# Minibinder mutations at the ascorbate-specific PTS EIIA component

A histidine on a loop, with a tyrosine and a patch of nonpolar side chains nearby, marks the site examined here on the ascorbate-specific PTS system EIIA component of the Bacillus cereus group. The starting design was a 63-residue minibinder that faced this site mainly with its first helix. None of the binders was made or tested, and all structures and binding effects were computed.

Target sequence: MHEVFNTTMIHTADAVTSWEEAIRLSAKPLLKADKIENRYIDKMIENVYIMGPYIVIAPGLAFAHARPEDGVKSLGLSMLRLQNPVKFSEMAHHEVQIVLTLAAPDQNGHLELLSKLSQVFSEENAIQKILTFSEEDVVNFIKGE

Starting binder sequence: SDEESLEFAFAFLFSFLMSDLAEFLREAKDADPEEKEKLQKKIKKAFDKFEKEVEELLKKAEQ

Computed backbone of the complex, before any changes:
């Protein structure tokens, strides 16, 4: 877990101007750590253009990813925390403050990681906790310890 | 809750399916009939994989 997600994978910003910028900022730690190629970011954005904002999986939360073939080098998870939300569409419930980016090297993904994330984000007030926690507390919260 | 956790897991699996379909729709734009037939097989395979993953998710929820 720590090599997949640690404090170097968390970025906090006051605001962004677009959902495209949110995806780029969320993915930047993975690019910096050489876990993805730059084209992976372009593919994630292109997928939203084609399919719509399907990556908004709950109020306040987007889960950005593309296919392993689109430039994943190794397993990684990164997080962008936004103090002010960004809109992924004009729909009221597509405002987002947490953008996760996943780089998974196979199509099954890492089922244990996804199960853990599902448990974490199903907790009461998970989004607000993450927004107010220190980066170290976010890491511990995601690890479940 | 267990029900909310199941919903999140389903949403994650669904988003993987959407990323596959995005690529296949992009490939379909200029595909000839032979390429379209190959795409149909890829699409079916992606839906079969999604169905299997959902079945496994529901089995774990029954535990």
């Amino acid at each position: 877990m720590h090599e997949v997600f640690n404090t170097t994978m968390i970025h906090t910003a006051d605001a962004v101007t677009s959902w495209e910028e949110a995806i780029r900022l969320s993915a930047k730690p993975l690019l910096k750590a050489d876990k993805i190629e730059n084209r992976y970011i372009d593919k994630m954005i292109e997928n939203v253009y084609i399919m719509g904002p399907y990556i908004v999986i709950a109020p306040g939360l987007a889960f950005a990813h593309a296919r392993p073939e689109d430039g994943v080098k190794s397993l990684g998870l990164s997080m962008l925390r936004l103090q002010n939300p960004v809109k992924f569409s004009e729909m009221a419930h597509h405002e987002v403050q947490i953008v996760l980016t996943l780089a998974a090297p196979d199509q099954n993904g890492h089922l244990e990681l996804l199960s853990k994330l599902s448990q974490v984000f199903s907790e009461e007030n998970a989004i607000q906790k993450i927004l107010t926690f220190s980066e170290e507390d976010v890491v511990n919260f995601i690890k479940g310890e | 809750s267990d029900e909310e956790s199941l919903e999140f897991a389903f949403a994650f699996l669904f988003s993987f399916l959407m990323s596959d379909l995005a690529e296949f729709l992009r490939e379909a734009k200029d595909a000839d009939p032979e390429e379209k037939e190959k795409l149909q097989k890829k699409i079916k395979k992606a839906f079969d994989k999604f169905e299997k993953e959902v079945e496994e998710l529901l089995k774990k929820a029954e535990q």

Each trial mutated the best design so far and was compared with it.

## 1. Trial of F12M

Binder Phe12 lay in a hydrophobic pocket of the target, against Ile57, Phe63, Leu114, Leu117 and Ser118. As a result of F12M, predicted affinity rose, and the mutation was carried forward. Methionine retained Phe63, Leu114 and Ser118. With fewer contacts, its advantage may have come from a flexible chain fitting more comfortably than a rigid ring.

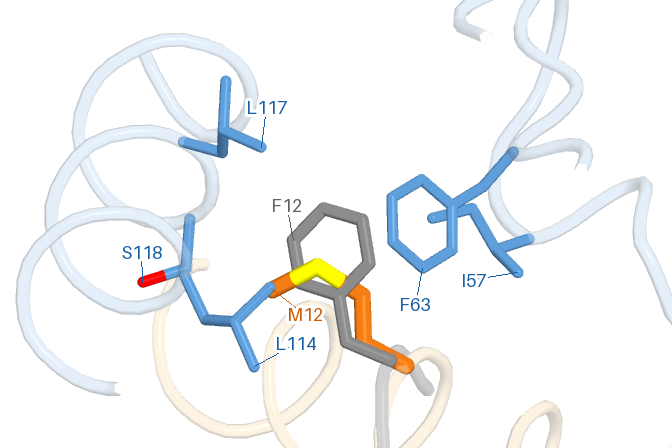
F12M near Ile57, Phe63 and Leu114, with the old side chain gray, the new one orange and target residues blue. Here and below, any dashes link polar atoms that lie close in one sampled model; only those that persist from model to model count as bonds in the text.

## 2. Trial of F16L

Binder Phe16 touched target Phe63, His65, Leu102, Gln107 and Leu114. F16L was expected to leave binding about as it was, and was not kept. Leucine held only His65, adding a backbone hydrogen bond to it. New hydrogen bonds from binder Ser19 to target Tyr54 and His65 may have offset the lost packing.

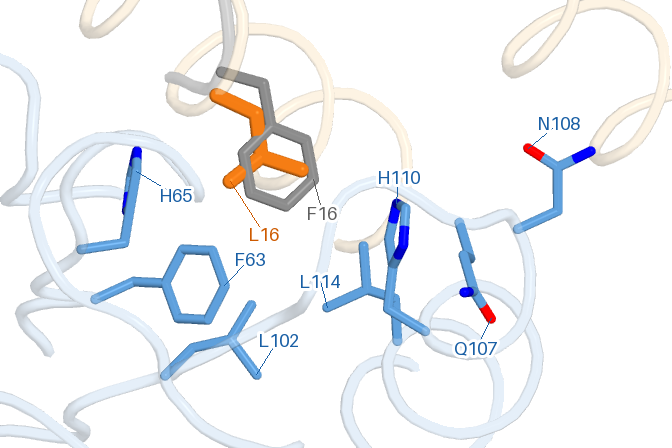
F16L beside target Phe63, His65, Leu102 and Leu114.

## 3. Trial of A9E and S19T

Binder Ala9 grazed target Ser118, while binder Ser19 only brushed Asn47, Tyr54, His65, Arg67 and Gln107. The modelled verdict on A9E with S19T was beneficial, and both were carried forward. Glu9 rested against Ser118, and Thr19 hydrogen-bonded to Tyr54 and His65 and contacted Ala66. Threonine's methyl group may have steadied its hydroxyl, but neither mutation was tried alone.

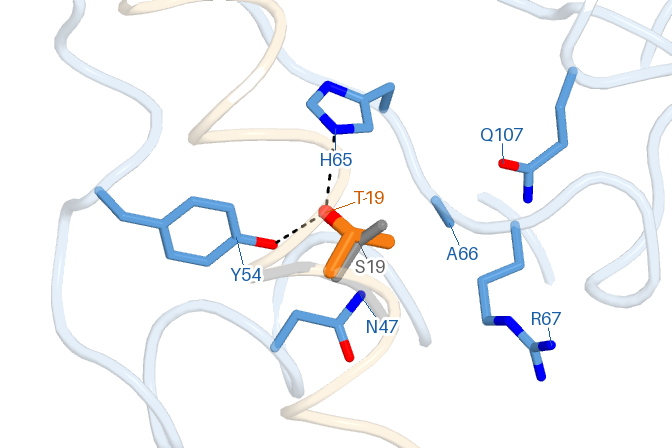
S19T among target Tyr54, His65, Ala66 and Arg67.

## 4. Trial of S15I

Binder Ser15 sat against target Tyr54 and shared a backbone hydrogen bond with His65. With S15I, predicted affinity fell, and serine was retained. Isoleucine reached target Tyr54, Ile55, Ile57 and Phe63, but the hydrogen bond disappeared and binder Phe8 and Met12 lost contacts. The added bulk probably nudged the helix out of place.

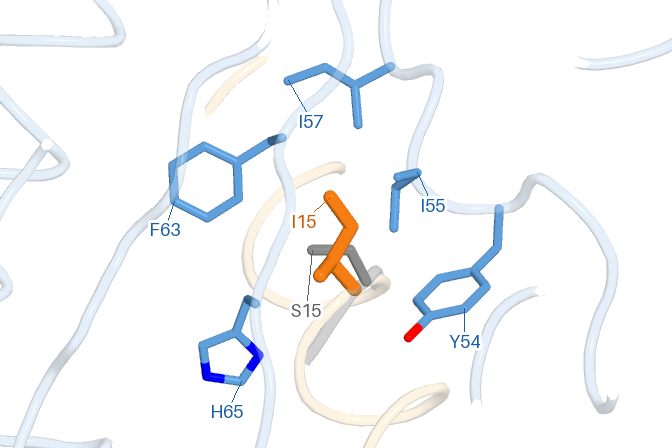
S15I beside target Tyr54, Ile57, Phe63 and His65.

## 5. Trial of M18I

Binder Met18 leaned on target Met51 and Tyr54. M18I was predicted to make little difference and was set aside. Isoleucine touched the same residues, suggesting that either aliphatic side chain could cover this patch.

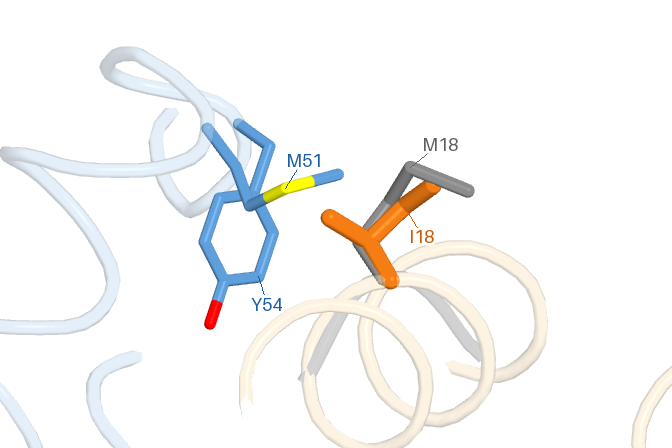
M18I against target Met51 and Tyr54.

## 6. Trial of T19F and K49T

Binder Thr19 hydrogen-bonded to target Tyr54 and His65, and Lys49, on the binder's second helix, to target Gln107. The T19F and K49T variant was judged highly detrimental to predicted binding and was discarded. Phe19 spread across target residues from Lys43 to Arg67, gaining a backbone hydrogen bond to Asn47, while Thr49 made no lasting contact. The lost side-chain hydrogen bonds at either position could have been responsible.

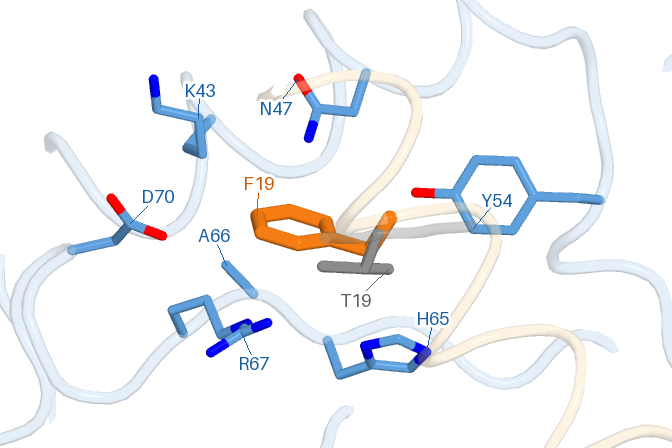
T19F among target Asn47, Tyr54, His65 and Arg67.

## 7. Trial of E4K

Binder Glu4 scarcely reached target Ser122. After E4K, computed affinity was essentially unchanged, so glutamate stayed. Lysine lay against Ser122 without forming a salt bridge, and charge seemed to matter little at this edge.

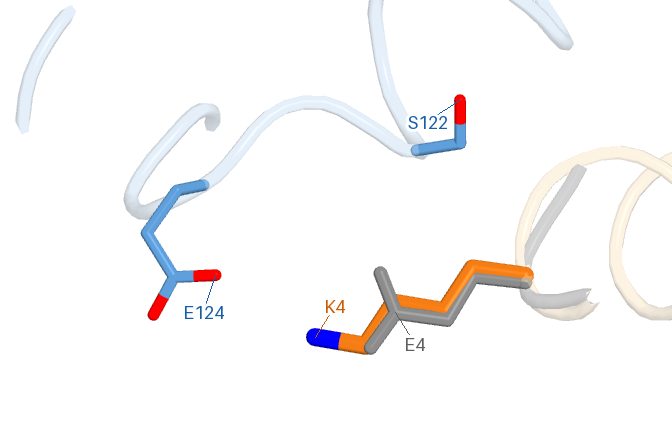
E4K near target Ser122 and Glu124.

## 8. Trial of F16Y and D20H

Binder Phe16 contacted target Phe63, His65, Leu102 and Leu114, and binder Asp20 formed a salt bridge with Arg67. Together, F16Y and D20H were expected to weaken binding greatly, and were dropped. Tyr16 exchanged Leu102 for target His110, and His20 touched Arg67 without the salt bridge. A hydroxyl in nonpolar surroundings, the missing charge pair, or both may have caused the loss.

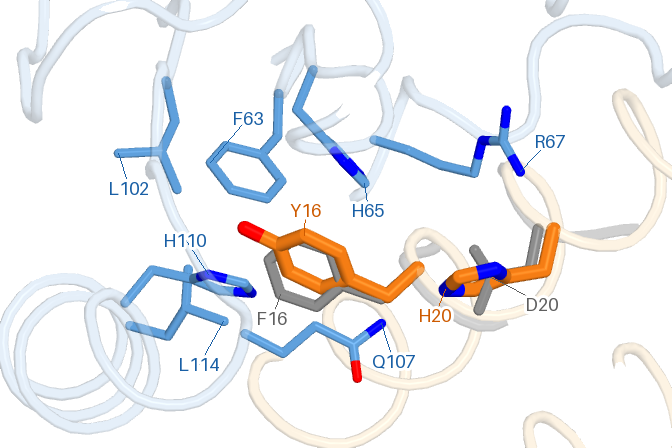
F16Y and D20H near target Phe63, His65, Arg67 and His110.

## 9. Trial of F16E and E23A

Binder Phe16 occupied the same largely nonpolar site, while binder Glu23 paired with target Lys43, touched Arg67 and lay near the like-charged Asp70. The computed verdict on F16E with E23A was strongly unfavorable, and neither was kept. The variant could not be placed reliably on the target. Burying a carboxylate was a plausible cause, although the Lys43 partner had also been removed.

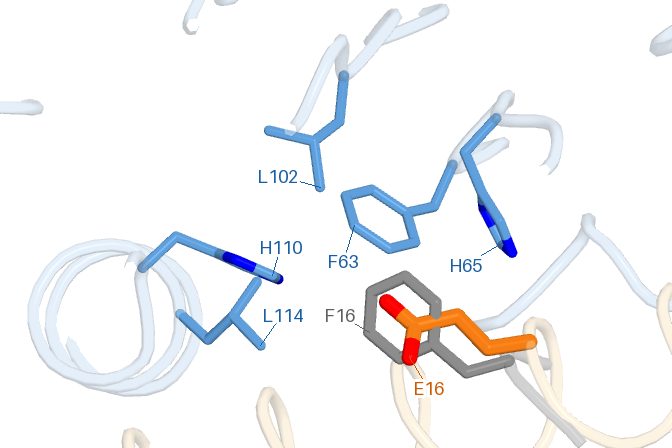
F16E, laid onto the earlier design's pose, near target Phe63, His65 and Leu102.

## 10. Trial of M12D

Binder Met12 touched target Phe63, Leu114 and Ser118. As a result of M12D, predicted affinity dropped sharply, and methionine remained. No dependable binding pose emerged, probably because a short, charged side chain would shed its water without filling the hydrophobic pocket.

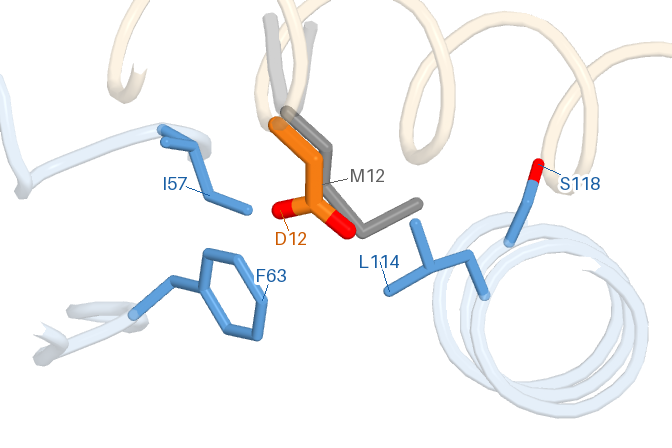
M12D, laid onto the earlier design's pose, near target Ile57, Phe63 and Leu114.

## 11. Trial of S15I and M18Y

Binder Ser15 and Met18 both adjoined target Tyr54, with Ser15 also bonded to His65 and Met18 touching Met51. S15I with M18Y was expected to weaken binding severely and was rejected. Ile15 again traded the hydrogen bond for nonpolar contacts, while Tyr18 kept methionine's partners. Because S15I alone had cost less, the tyrosine may have added crowding.

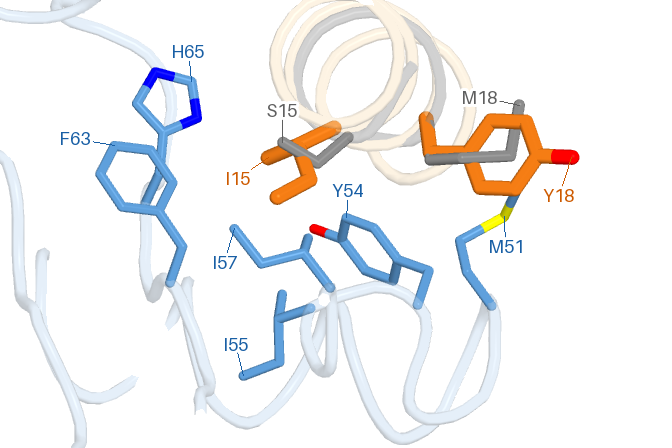
S15I and M18Y around target Met51, Tyr54 and His65.

## 12. Trial of S5H

Binder Ser5 hydrogen-bonded to target Ser118. The S5H variant was rated neutral for predicted binding and was not adopted. Histidine also bonded to Ser118 and touched Ser122, so one polar group apparently substituted for another.

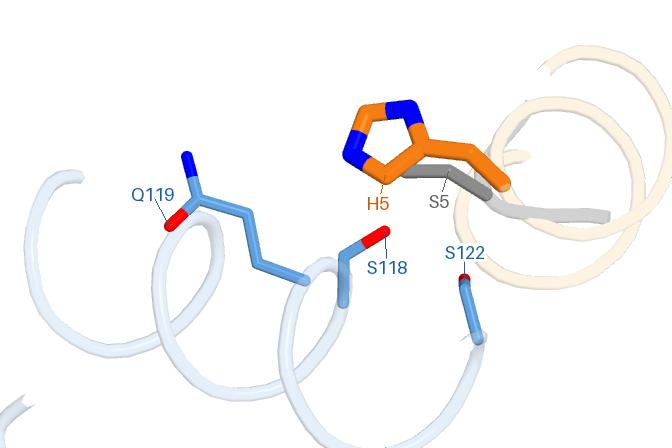
S5H beside target Ser118, Gln119 and Ser122.

## 13. Trial of F8I

Binder Phe8 contacted target Ile57, Ala58, Leu61, Leu117, Ser118 and Phe121. With F8I, modelled affinity increased, and the mutation joined the best design so far. Isoleucine touched Ala58, Ser118, Phe121 and Ser122, while binder Met12 now reached Ile57 and Leu117. The smaller residue may have let methionine settle further into its pocket.

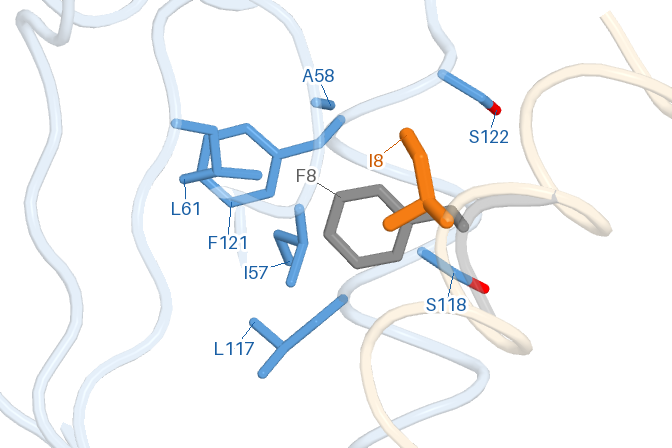
F8I among target Ala58, Leu117, Ser118 and Phe121.

## 14. Trial of M12Y

Binder Met12 was now surrounded by target Ile57, Phe63, Leu114 and Leu117. M12Y was predicted to impair binding heavily and was discarded. The model gave no trustworthy pose. Phenylalanine had been accommodated here in the starting design, so tyrosine's hydroxyl was the likelier problem, through added length or polarity.

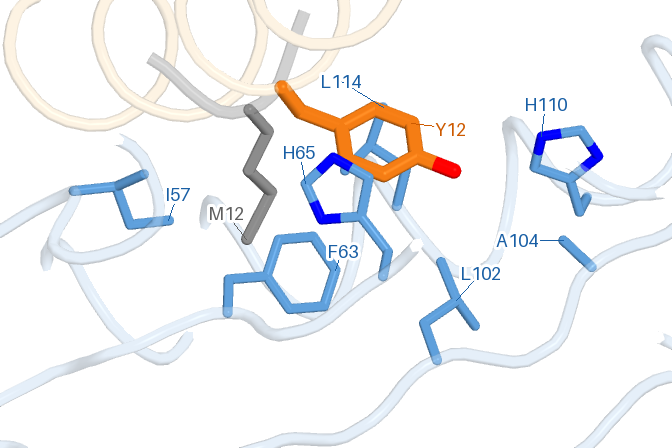
M12Y near target Ile57, Phe63, Leu102 and Leu114.

## 15. Trial of R26M

Binder Arg26 formed a salt bridge with target Glu46 but lay near the positive Lys43. Computation found R26M inconsequential, and arginine was kept. Methionine rested on target Ile50 instead. This contact and the relief of repulsion may have balanced the lost salt bridge.

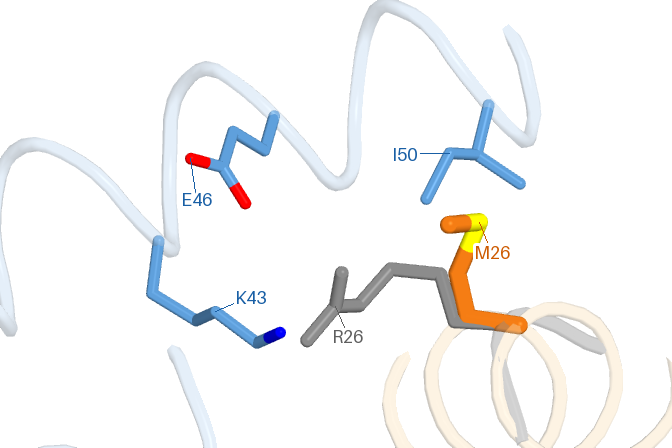
R26M beside target Lys43, Glu46 and Ile50.

## 16. Trial of L25F

Binder Leu25 made glancing contact with target Ile50 and Met51. Predicted affinity was neither gained nor lost with L25F, which was not retained. Phenylalanine met Met51 as binder Met18 lost it, apparently replacing one contact with another.

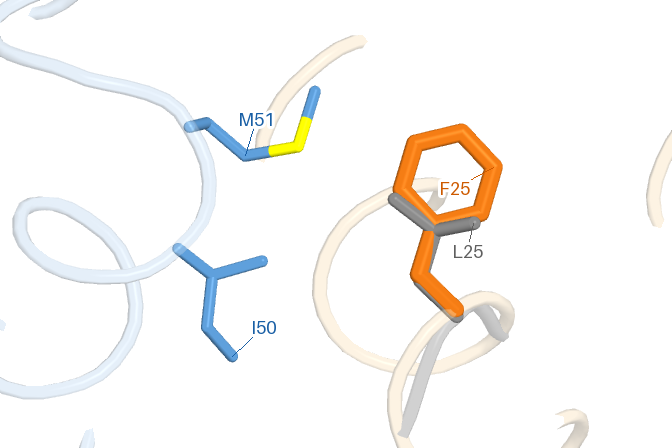
L25F near target Ile50 and Met51.

## 17. Trial of M12R and E23D

Binder Met12 filled the pocket by target Phe63 and Leu114, and binder Glu23 paired with Lys43. M12R with E23D was expected to weaken binding drastically, and both were dropped. The binder's placement became uncertain. A charge in the pocket was the probable cause, as with M12D, but the shorter acid at position 23 may have contributed.

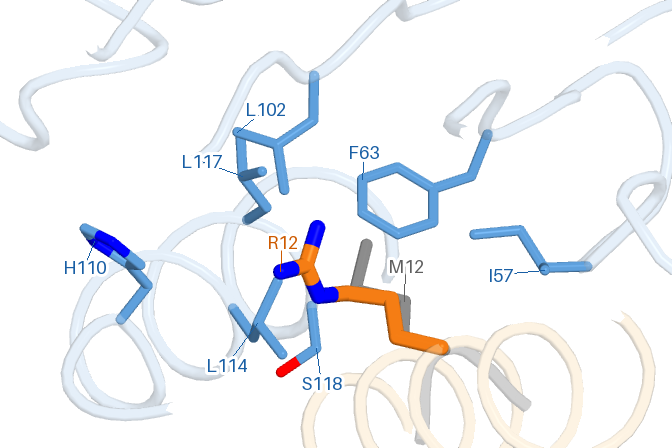
M12R, laid onto the earlier design's pose, near target Ile57, Phe63 and Leu114.

## 18. Trial of E9R and L13T

Binder Glu9 touched target Ser115, and binder Leu13 skimmed Leu111 and Leu114. The modelled verdict on E9R with L13T was neutral, and neither was adopted. Arg9 hydrogen-bonded to Ser115 and touched Leu114 and Ser118, whereas Thr13 had no stable contact. Either both positions were tolerant or their effects cancelled.

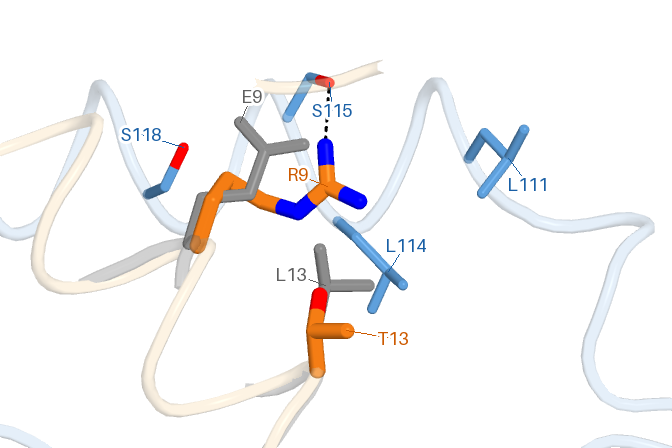
E9R and L13T near target Leu111, Leu114, Ser115 and Ser118.

## 19. Trial of L13I and A22Y

Binder Leu13 lay at the fringe of target Leu111 and Leu114, while binder Ala22 nestled against Asn47, Ile50 and Met51. As a result of L13I and A22Y, predicted affinity fell steeply, and the pair was rejected. Ile13 made no persistent contact, Tyr22 lost Asn47, and binder Thr19 lost its hydrogen bonds to Tyr54 and His65. The large ring may have displaced the helix, although its effect was not isolated.

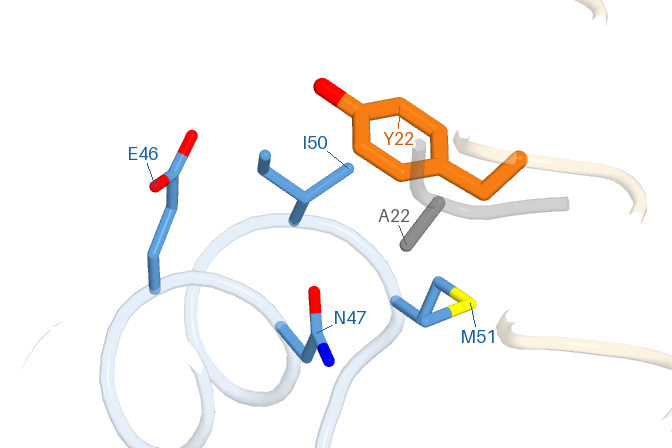
A22Y beside target Asn47, Ile50 and Met51.

## The final design and the target's preferences

The best design overall came from trial 13 and carried F8I, A9E, F12M and S19T. Its predicted binding was far better than that of the start, and its interface was modelled with confidence.

Final binder sequence: SDEESLEIEFAMLFSFLMTDLAEFLREAKDADPEEKEKLQKKIKKAFDKFEKEVEELLKKAEQ

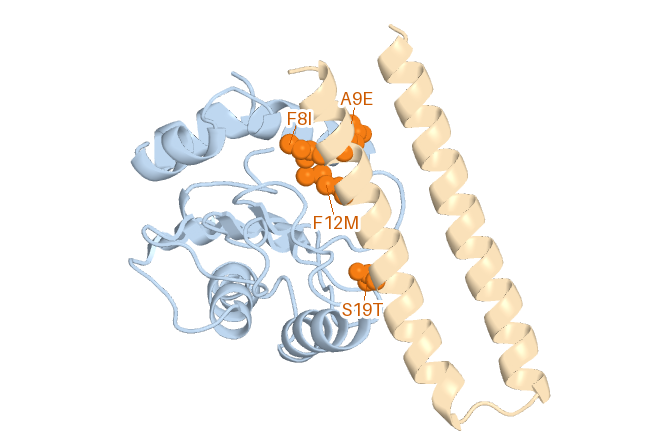
The final complex, with the target pale blue, the binder pale orange and side chains that differ from the start as orange spheres.

The predictions favored a nonpolar core at binder positions 8, 12 and 16, facing target Ile57, Phe63, Leu114 and Phe121. Isoleucine at 8 and methionine at 12 were preferred to phenylalanine, while 16 accepted phenylalanine or leucine. Beside target Tyr54 and His65, they favored a small serine at 15 and a hydrogen-bonding threonine at 19, the latter introduced together with Glu9. Position 18 suited methionine or isoleucine.

Evidence from paired mutations also supported keeping binder Ala22 small, and Asp20 and Glu23 opposite target Arg67 and Lys43. The substitutions tried at peripheral positions 4, 5, 25 and 26 mattered little. The predictions argued against charged residues or tyrosine at 12 and against bulk at 15. Less certainly, they disfavored tyrosine or glutamate at 16 and aromatic rings at 18, 19 and 22.